Scientist: The target is an outer membrane protein beta-barrel domain-containing protein from Bacteroidota.

Target sequence: MKRTLYVLIVLFLGMPALQAQDIAFGVKAGLNLASLGGDFENGGKSRTSFHLGGVAEIPLTDQLAIQPELLYSGQGAIDEDDTDEIWRVDYLVIPVILKYFVADGLSLEAGPQLGILLKAEVEDNGETEDFKDIVKSTDIGLNLGLGYKLDGGLNFGARYYFGGDINSTEGDIKVTNSVVMLSVGYFFK

Starting binder sequence: GALAEVQHFVHHTQGGTPAELEQYKEQLRKMKKQPRPEDFKNIFENMRFMNTAHKRIKEIEALLAQ

Predicted starting complex, target first:
């Protein structure tokens, strides 16, 4: 944990010295298809939600960039046995994405993500119940995906988020977030 | 299964003496430590069990603090 954190901190702190004049700032928003997994084979049906926030693309080479992001991200799942039962686990997330441009505008993307829990609620027929106390306040996982930038700033993305164990209770049962993300974004000039 | 056991157990804790409440609290803590994935129909039953047991332990702690 500490050594991984130090590596991420050093990489982040070193980036401004390399590319101060080439940083592109932008926004992105999109759809989440979120589900829960872990030690259960059947983690429910996908909850449709959204993500929204800001991004900075920092070129490292002609083909590499690193992109820290700050997003709201709605996650969770729907109970497959009661589709009115929606389990919401919502986060403020900080992905740090390495982008490798394989063709003009097209990138392969991967990177870690830290999530800070904002809400954990289950909704059933208009009533809500809080389950925040049984969910970890932080989530750490990995993104893999693709991106496509157009000339002029418009861009698109598709990502899959592989979350770590979010269960904060005692015992050995693991619960994880998984999210398909489809994004549209815009880089300012 | 496990969720039904916790729900039945909750009905027993109202009106208990401090010693009975401590015993019920310890039984709930033991129940939270033992579950396996096969004890639950799905992930949602597991989360409801853990949340219910957690909230009941907090209620007992509040009663003992009176």
């Amino acid at each position: 944990m500490k050594r991984t954190l130090y590596v991420l901190i050093v990489l982040f702190l070193g980036m401004p010295a390399l590319q101060a004049q080439d940083i592109a700032f932008g926004v992105k928003a999109g759809l989440n298809l979120a589900s829960l997994g872990g030690d259960f084979e059947n983690g429910g049906k996908s909850r449709t939600s959204f993500h929204l926030g800001g991004v900075a693309e920092i070129p490292l080479t002609d083909q590499l960039a690193i992109q820290p992001e700050l997003l709201y991200s709605g996650q969770g799942a729907i109970d497959e046995d009661d589709t009115d039962e929606i389990w919401r686990v919502d986060y403020l997330v900080i992905p740090v994405i390495l982008k490798y441009f394989v063709a003009d505008g097209l990138s392969l993307e991967a990177g870690p993500q830290l999530g800070i829990l904002l809400k954990a609620e289950v909704e059933d027929n208009g009533e809500t119940e809080d389950f925040k106390d049984i969910v970890k306040s932080t989530d750490i996982g990995l993104n893999l995906g693709l991106g496509y930038k157009l000339d002029g700033g418009l861009n698109f993305g598709a990502r899959y988020y592989f979350g770590g164990d979010i269960n904060s209770t005692e015992g050995d049962i693991k619960v994880t977030n998984s999210v398909v993300m489809l994004s549209v974004g815009y880089f300012f000039k | 299964g496990a969720l039904a056991e916790v729900q039945h157990f909750v009905h027993h804790t109202q009106g208990g003496t401090p010693a009975e409440l401590e015993q019920y609290k310890e039984q709930l803590r033991k129940m939270k430590k033992q579950p396996r994935p096969e004890d639950f129909k799905n992930i949602f039953e597991n989360m409801r069990f853990m949340n219910t047991a957690h909230k009941r332990i907090k209620e007992i702690e509040a009663l003992l603090a009176q």

None of these binders has been made or tested, so all structures and binding effects are predictions.

What happens with K41A and N42R together, in the binder loop before helix 3?

Colleague: The pair is predicted to impair binding severely. In the starting binder, Lys41 forms a salt bridge with target Asp81, and Asn42 hydrogen-bonds to the same residue. The candidate has no reliable pose. Losing that polar attachment may be the cause, but the mutations cannot be judged separately.

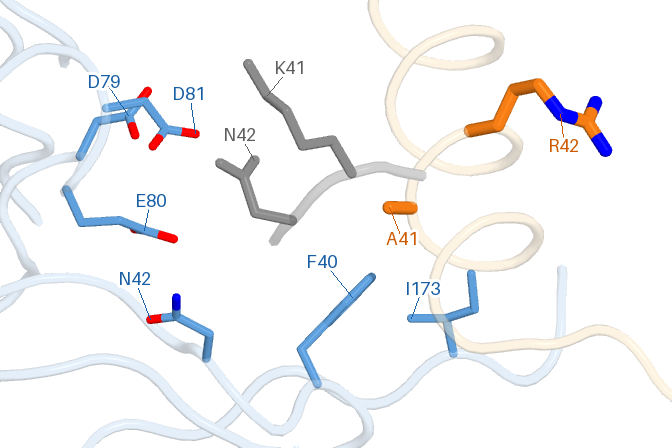
K41A and N42R overlaid on the baseline pose near target Asp79 and Asp81, with old side chains gray, new ones orange and target residues blue. The close-ups each come from a single predicted structure, whose polar contacts are dashed; a bond that most other predictions lack is treated as absent in the text.

Scientist: What about N51L, in helix 3?

Colleague: It is predicted to impair binding. Binder Asn51 hydrogen-bonds to target Glu129 and the backbone of Asp130, and rests against Phe131. Leucine's placement is uncertain, but its similarly sized side chain cannot make hydrogen bonds, which probably accounts for the loss.

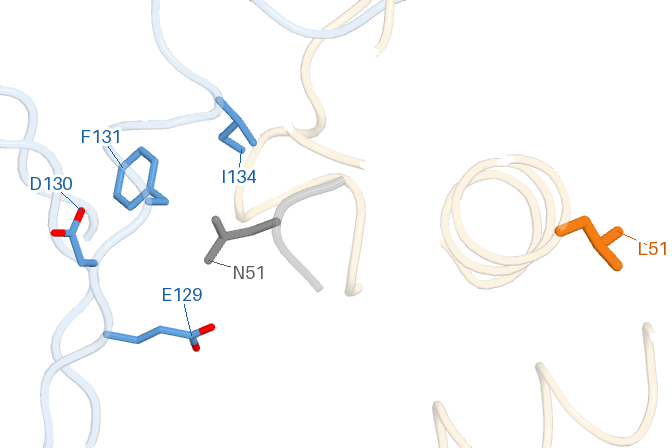
N51L overlaid on the baseline pose beside target Glu129, Asp130 and Phe131.

Scientist: And H54Y, a turn further along?

Colleague: This mutation is also predicted to impair binding. Binder His54 lies against target Asp133 and Ile134. The larger tyrosine ring may crowd them, though there is no dependable pose to show it.

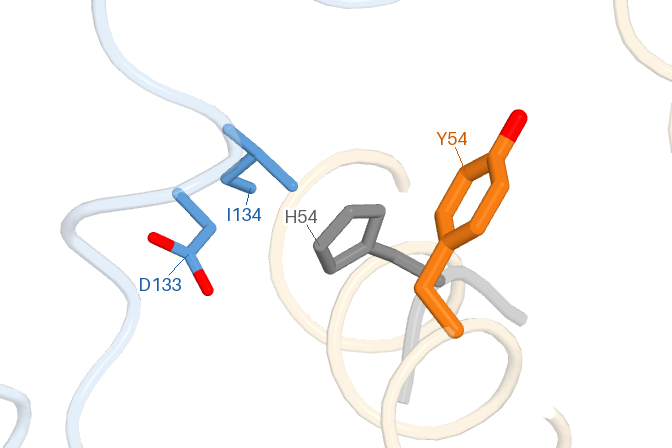
H54Y overlaid on the baseline pose beside target Asp133 and Ile134.

Scientist: How does R36F fare, back in the loop?

Colleague: Phenylalanine there is predicted to impair binding. Binder Arg36 only grazes target Ile173, and the candidate cannot be placed with confidence, so the contacts leave the result unexplained.

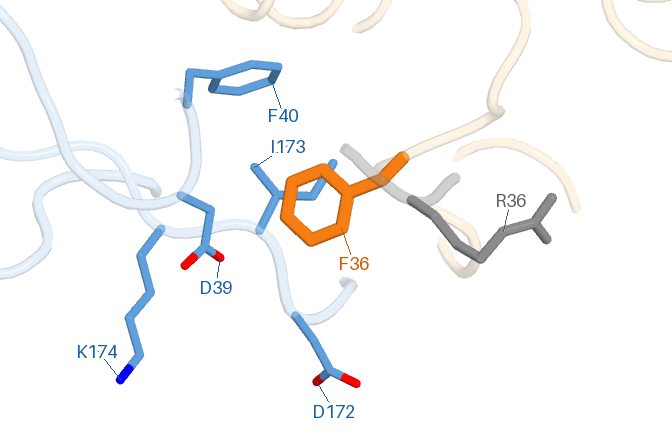
R36F overlaid on the baseline pose near target Asp39, Phe40 and Ile173.

Scientist: What if that position stays polar, with R36Q?

Colleague: The prediction is again impaired binding. No trustworthy pose shows what replaces arginine's glancing contact with target Ile173. Both glutamine and phenylalanine remove a positive charge, which could matter near this acidic surface even without a salt bridge.

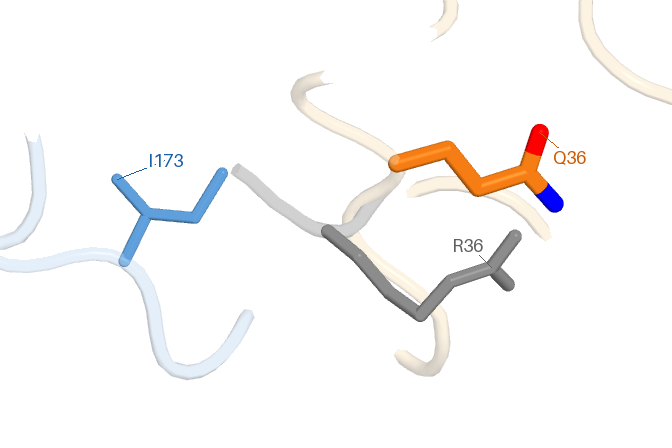
R36Q overlaid on the baseline pose near target Ile173.

Scientist: What does N42I do in the same loop?

Colleague: It is predicted to impair binding sharply. Isoleucine's side chain cannot reproduce the hydrogen bond from binder Asn42 to target Asp81, and its branching may disfavor the backbone shape leading into helix 3. Both are inferences, since the pose is unresolved.

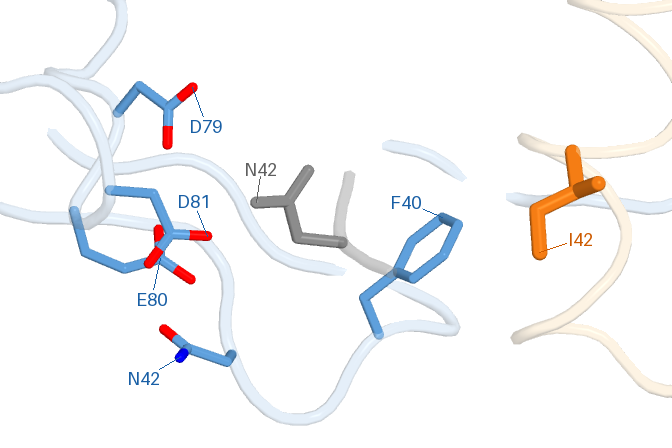
N42I overlaid on the baseline pose near target Asp79, Glu80 and Asp81.

Scientist: How about K55T, in helix 3?

Colleague: Binding is predicted to be impaired. Binder Lys55 makes a salt bridge with target Glu129 and a hydrogen bond to the backbone of Asp130. The new contacts are uncertain, but threonine is uncharged and probably too short to reach those partners.

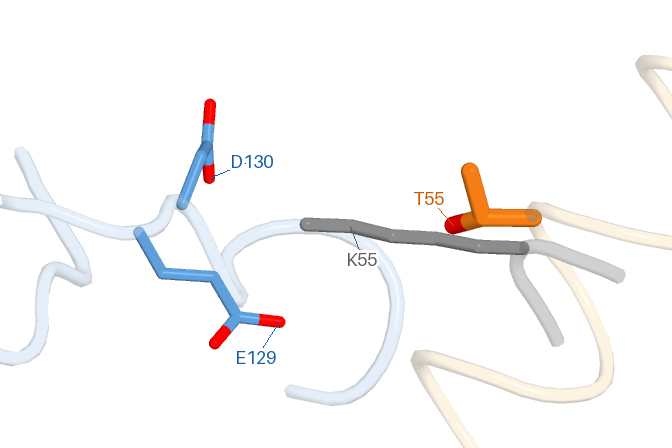
K55T overlaid on the baseline pose beside target Glu129 and Asp130.

Scientist: And K33R, in helix 2?

Colleague: This one is predicted to improve binding, and the candidate becomes the baseline. Binder Lys33 has no consistent contact with the target, whereas Arg33 lies against target Glu170 and forms a salt bridge with it. The charge is unchanged, so the gain plausibly comes from arginine's longer reach and its broad guanidinium group, which pairs well with a carboxylate.

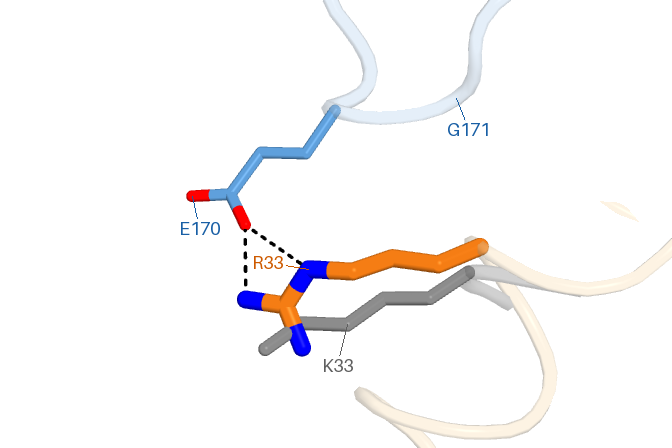
K33R beside target Glu170 and Gly171.

Scientist: With Arg33 in place, what does I43V do at the start of helix 3?

Colleague: Valine is predicted to improve binding, so it joins Arg33 in the baseline. Binder Ile43 touches target Leu36, Gly37, Phe40, Gly43 and Val175, and Val43 keeps all but Gly37. A smaller branched side chain may settle more easily into this hydrophobic patch, although no new contact explains the gain.

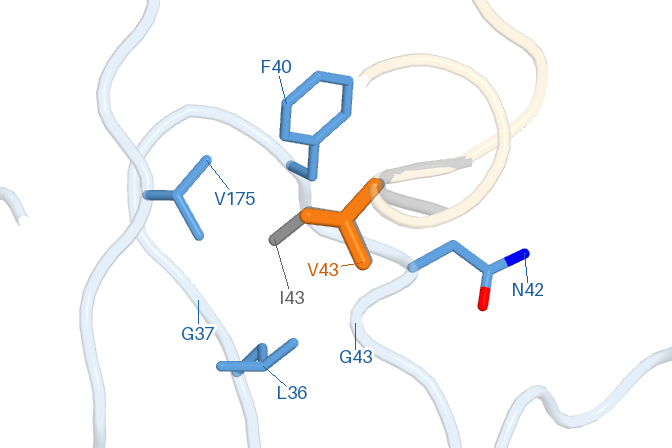
I43V among target Leu36, Gly37, Phe40, Gly43 and Val175.

Scientist: What about N42Y, just before it?

Colleague: Tyrosine is predicted to impair binding greatly. In the baseline, binder Asn42 touches the target's own Asn42 and hydrogen-bonds to target Asp81. The candidate has no convincing pose. As with isoleucine, the result suggests that this spot suits a small polar side chain.

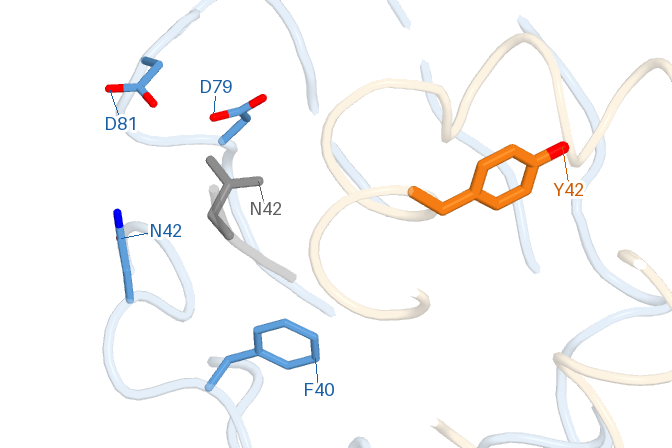
N42Y overlaid on the baseline pose near target Phe40, Asn42 and Asp81.

Scientist: Suppose R36Y in the loop comes with M47I in helix 3?

Colleague: Together they are predicted to impair binding severely. Binder Arg36 only brushes target Ile173, while Met47 nestles against target Leu36 and Trp87. Neither replacement can be located reliably. The lost charge, the exchange of a flexible chain for a branched one, or both could be responsible.

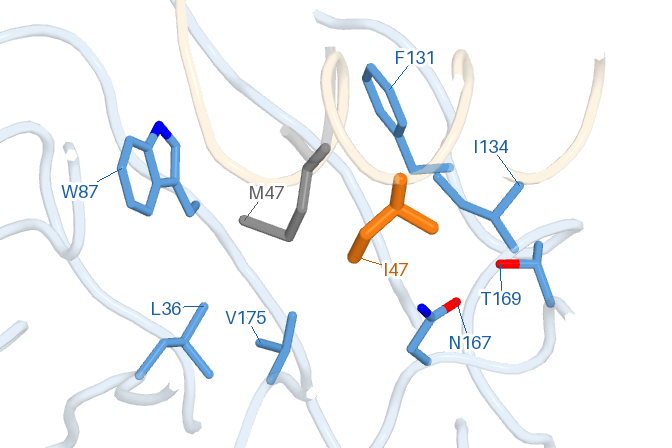
M47I near target Leu36, Trp87, Phe131 and Ile134.

Scientist: What comes of K32L in helix 2 together with H54T in helix 3?

Colleague: The combination is predicted to improve binding greatly, and both mutations enter the baseline. Binder Leu32 touches target Thr169, as lysine does. Binder Thr54 stays against target Asp133 and Ile134 but lacks histidine's hydrogen bond to Asp133.

Elsewhere, binder Arg29 gains packing and a salt bridge with target Glu170, and binder Met47 reaches target Phe131, while binder Asn42 loses touch with target Asn42. This suggests that the binder seats itself a little differently, but neither mutation can take the credit alone.

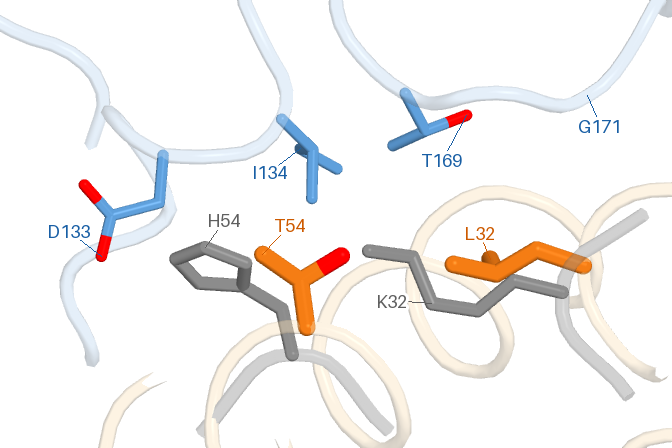
K32L and H54T with target Asp133, Ile134 and Thr169.

Scientist: From that baseline, how do the loop mutations F40H and K41G fare?

Colleague: They are predicted to impair binding heavily. Binder Phe40 packs against target Phe40 and Ile173, whereas histidine only skims that target ring. Binder Gly41 loses lysine's salt bridge to target Asp81 and hardly touches anything. Binder Pro37 also loses its contacts with target Asp39, Phe40 and Ile173. The loop appears to loosen, and a new salt bridge from binder Lys58 to target Asp133 does not compensate.

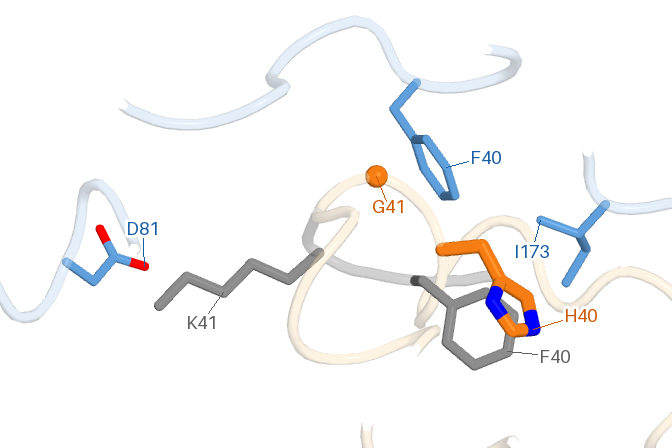
F40H and K41G with target Phe40, Asp81 and Ile173.

Scientist: And N46R, in helix 3?

Colleague: A large impairment of binding is predicted. Like asparagine, binder Arg46 contacts target Phe40 and Ile173, but its neighbors suffer: binder Phe40, Val43 and Met47 lose target Ile173, Leu36 and Phe131, respectively. The longer side chain may disturb the hydrophobic packing, outweighing new contacts from binder Met50 to target Asn167 and from binder Lys58 to target Asp133.

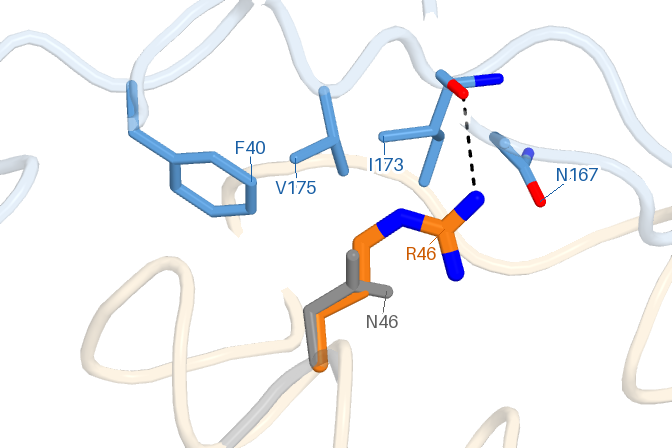
N46R among target Phe40, Asn167, Ile173 and Val175.

Scientist: What does M47V do, at the next position?

Colleague: It is predicted to impair binding markedly. Binder Met47 spans target Leu36, Trp87, Phe131 and Ile134, while valine retains only Trp87 and Phe131. Binder Pro37 also loses contact with target Phe40. Methionine's length and flexibility seem necessary to cover this patch, which also fits the earlier candidate containing M47I.

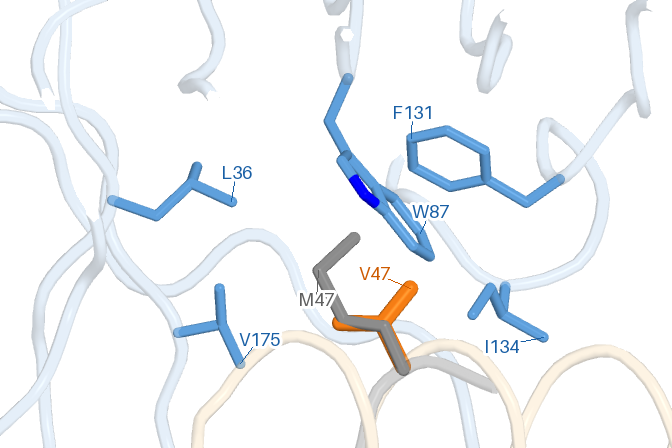
M47V among target Leu36, Trp87, Phe131 and Ile134.

Scientist: How about K41V in the loop with R48A in helix 3?

Colleague: This pair is predicted to impair binding severely. Binder Lys41 forms a salt bridge with target Asp81, and binder Arg48 forms one with target Glu85 while lying against Trp87. The candidate's pose is uncertain, but neither valine nor alanine can pair with an acid. Their separate costs are unknown.

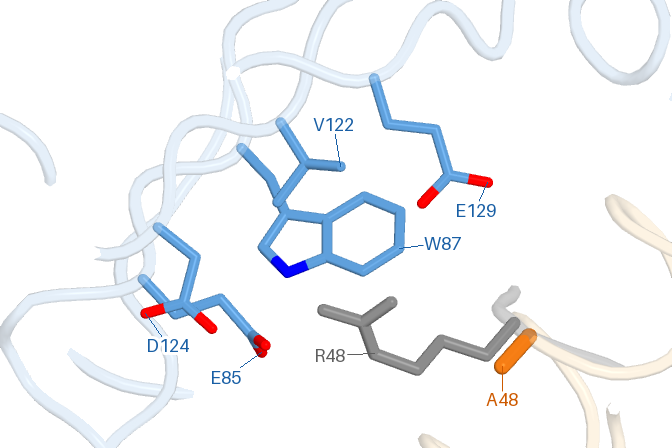
R48A overlaid on the baseline pose near target Glu85 and Trp87.

Scientist: What happens with R29K, in helix 2?

Colleague: Predicted binding is essentially unchanged, and the baseline keeps Arg29. Lysine preserves both the packing and the salt bridge with target Glu170, so either long, positive side chain appears to serve here.

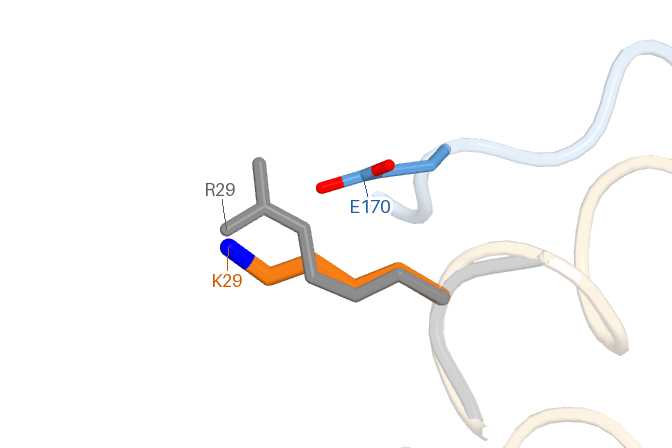
R29K beside target Glu170.

Scientist: And P37I in the loop, combined with M50Y in helix 3?

Colleague: These mutations are predicted to impair binding strongly. Binder Ile37 keeps proline's contacts with target Asp39 and Phe40 but loses Ile173. Binder Tyr50 retains methionine's contacts with target Ile134 and Thr169 and adds Asn167 and Gly171, while binder Lys58 gains a salt bridge to target Asp133. Extra contacts need not mean a better fit: the loop may miss proline's rigidity, or tyrosine may be too bulky.

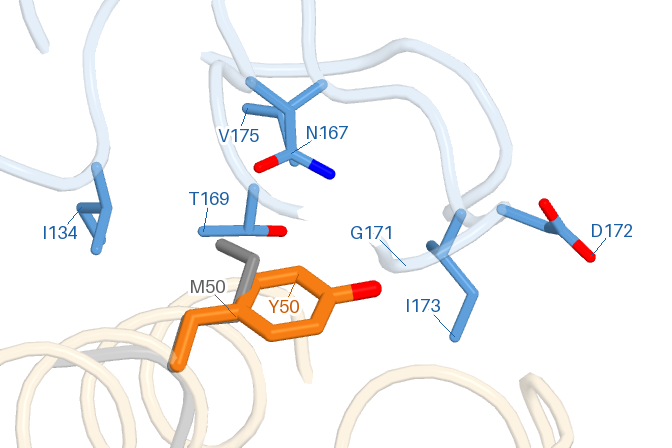
M50Y among target Ile134, Asn167, Thr169 and Gly171.

Scientist: Which candidate is best overall?

Colleague: The one carrying K32L, K33R, I43V and H54T. These mutations together are predicted to improve binding greatly over the start, and the interface is modelled with confidence.

Final binder sequence: GALAEVQHFVHHTQGGTPAELEQYKEQLRKMLRQPRPEDFKNVFENMRFMNTATKRIKEIEALLAQ

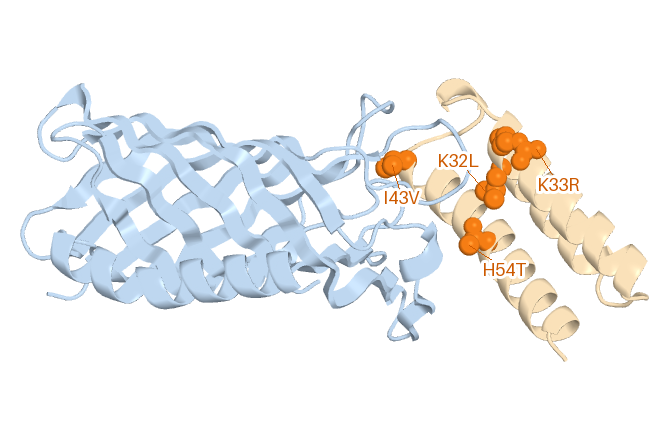
The final complex, with the target pale blue, the binder pale orange and the side chains that differ from the start as orange spheres.

Scientist: What does this target want from a binder?

Colleague: The predictions favor a closely fitted hydrophobic center. Binder Pro37 and Phe40, with the compact Asn46, cover target Phe40 and Ile173. Binder position 43 suits a small branched side chain against target Leu36 and Val175, and position 47 a long, flexible one reaching from target Leu36 to Ile134. Binder Phe44 and Met50 extend the packing to target Trp87 and Thr169, respectively, though neither is varied alone.

Around that center, they favor positive side chains facing the target's acids: binder Arg33 and either arginine or lysine at 29 for Glu170, Lys41 for Asp81, Arg48 for Glu85, and Lys55 for Glu129. Binder Asn51 supplies hydrogen bonds, and Leu32 and Thr54 are favored as a pair. Binder Arg36 and Asn42 are worth keeping too, although neither is among the final design's steady contacts.

The predictions disfavor trading polar partners for hydrophobic ones, shortening binder Met47, stripping the loop of its contacts, or putting bulkier side chains at binder positions 42, 46 and 54.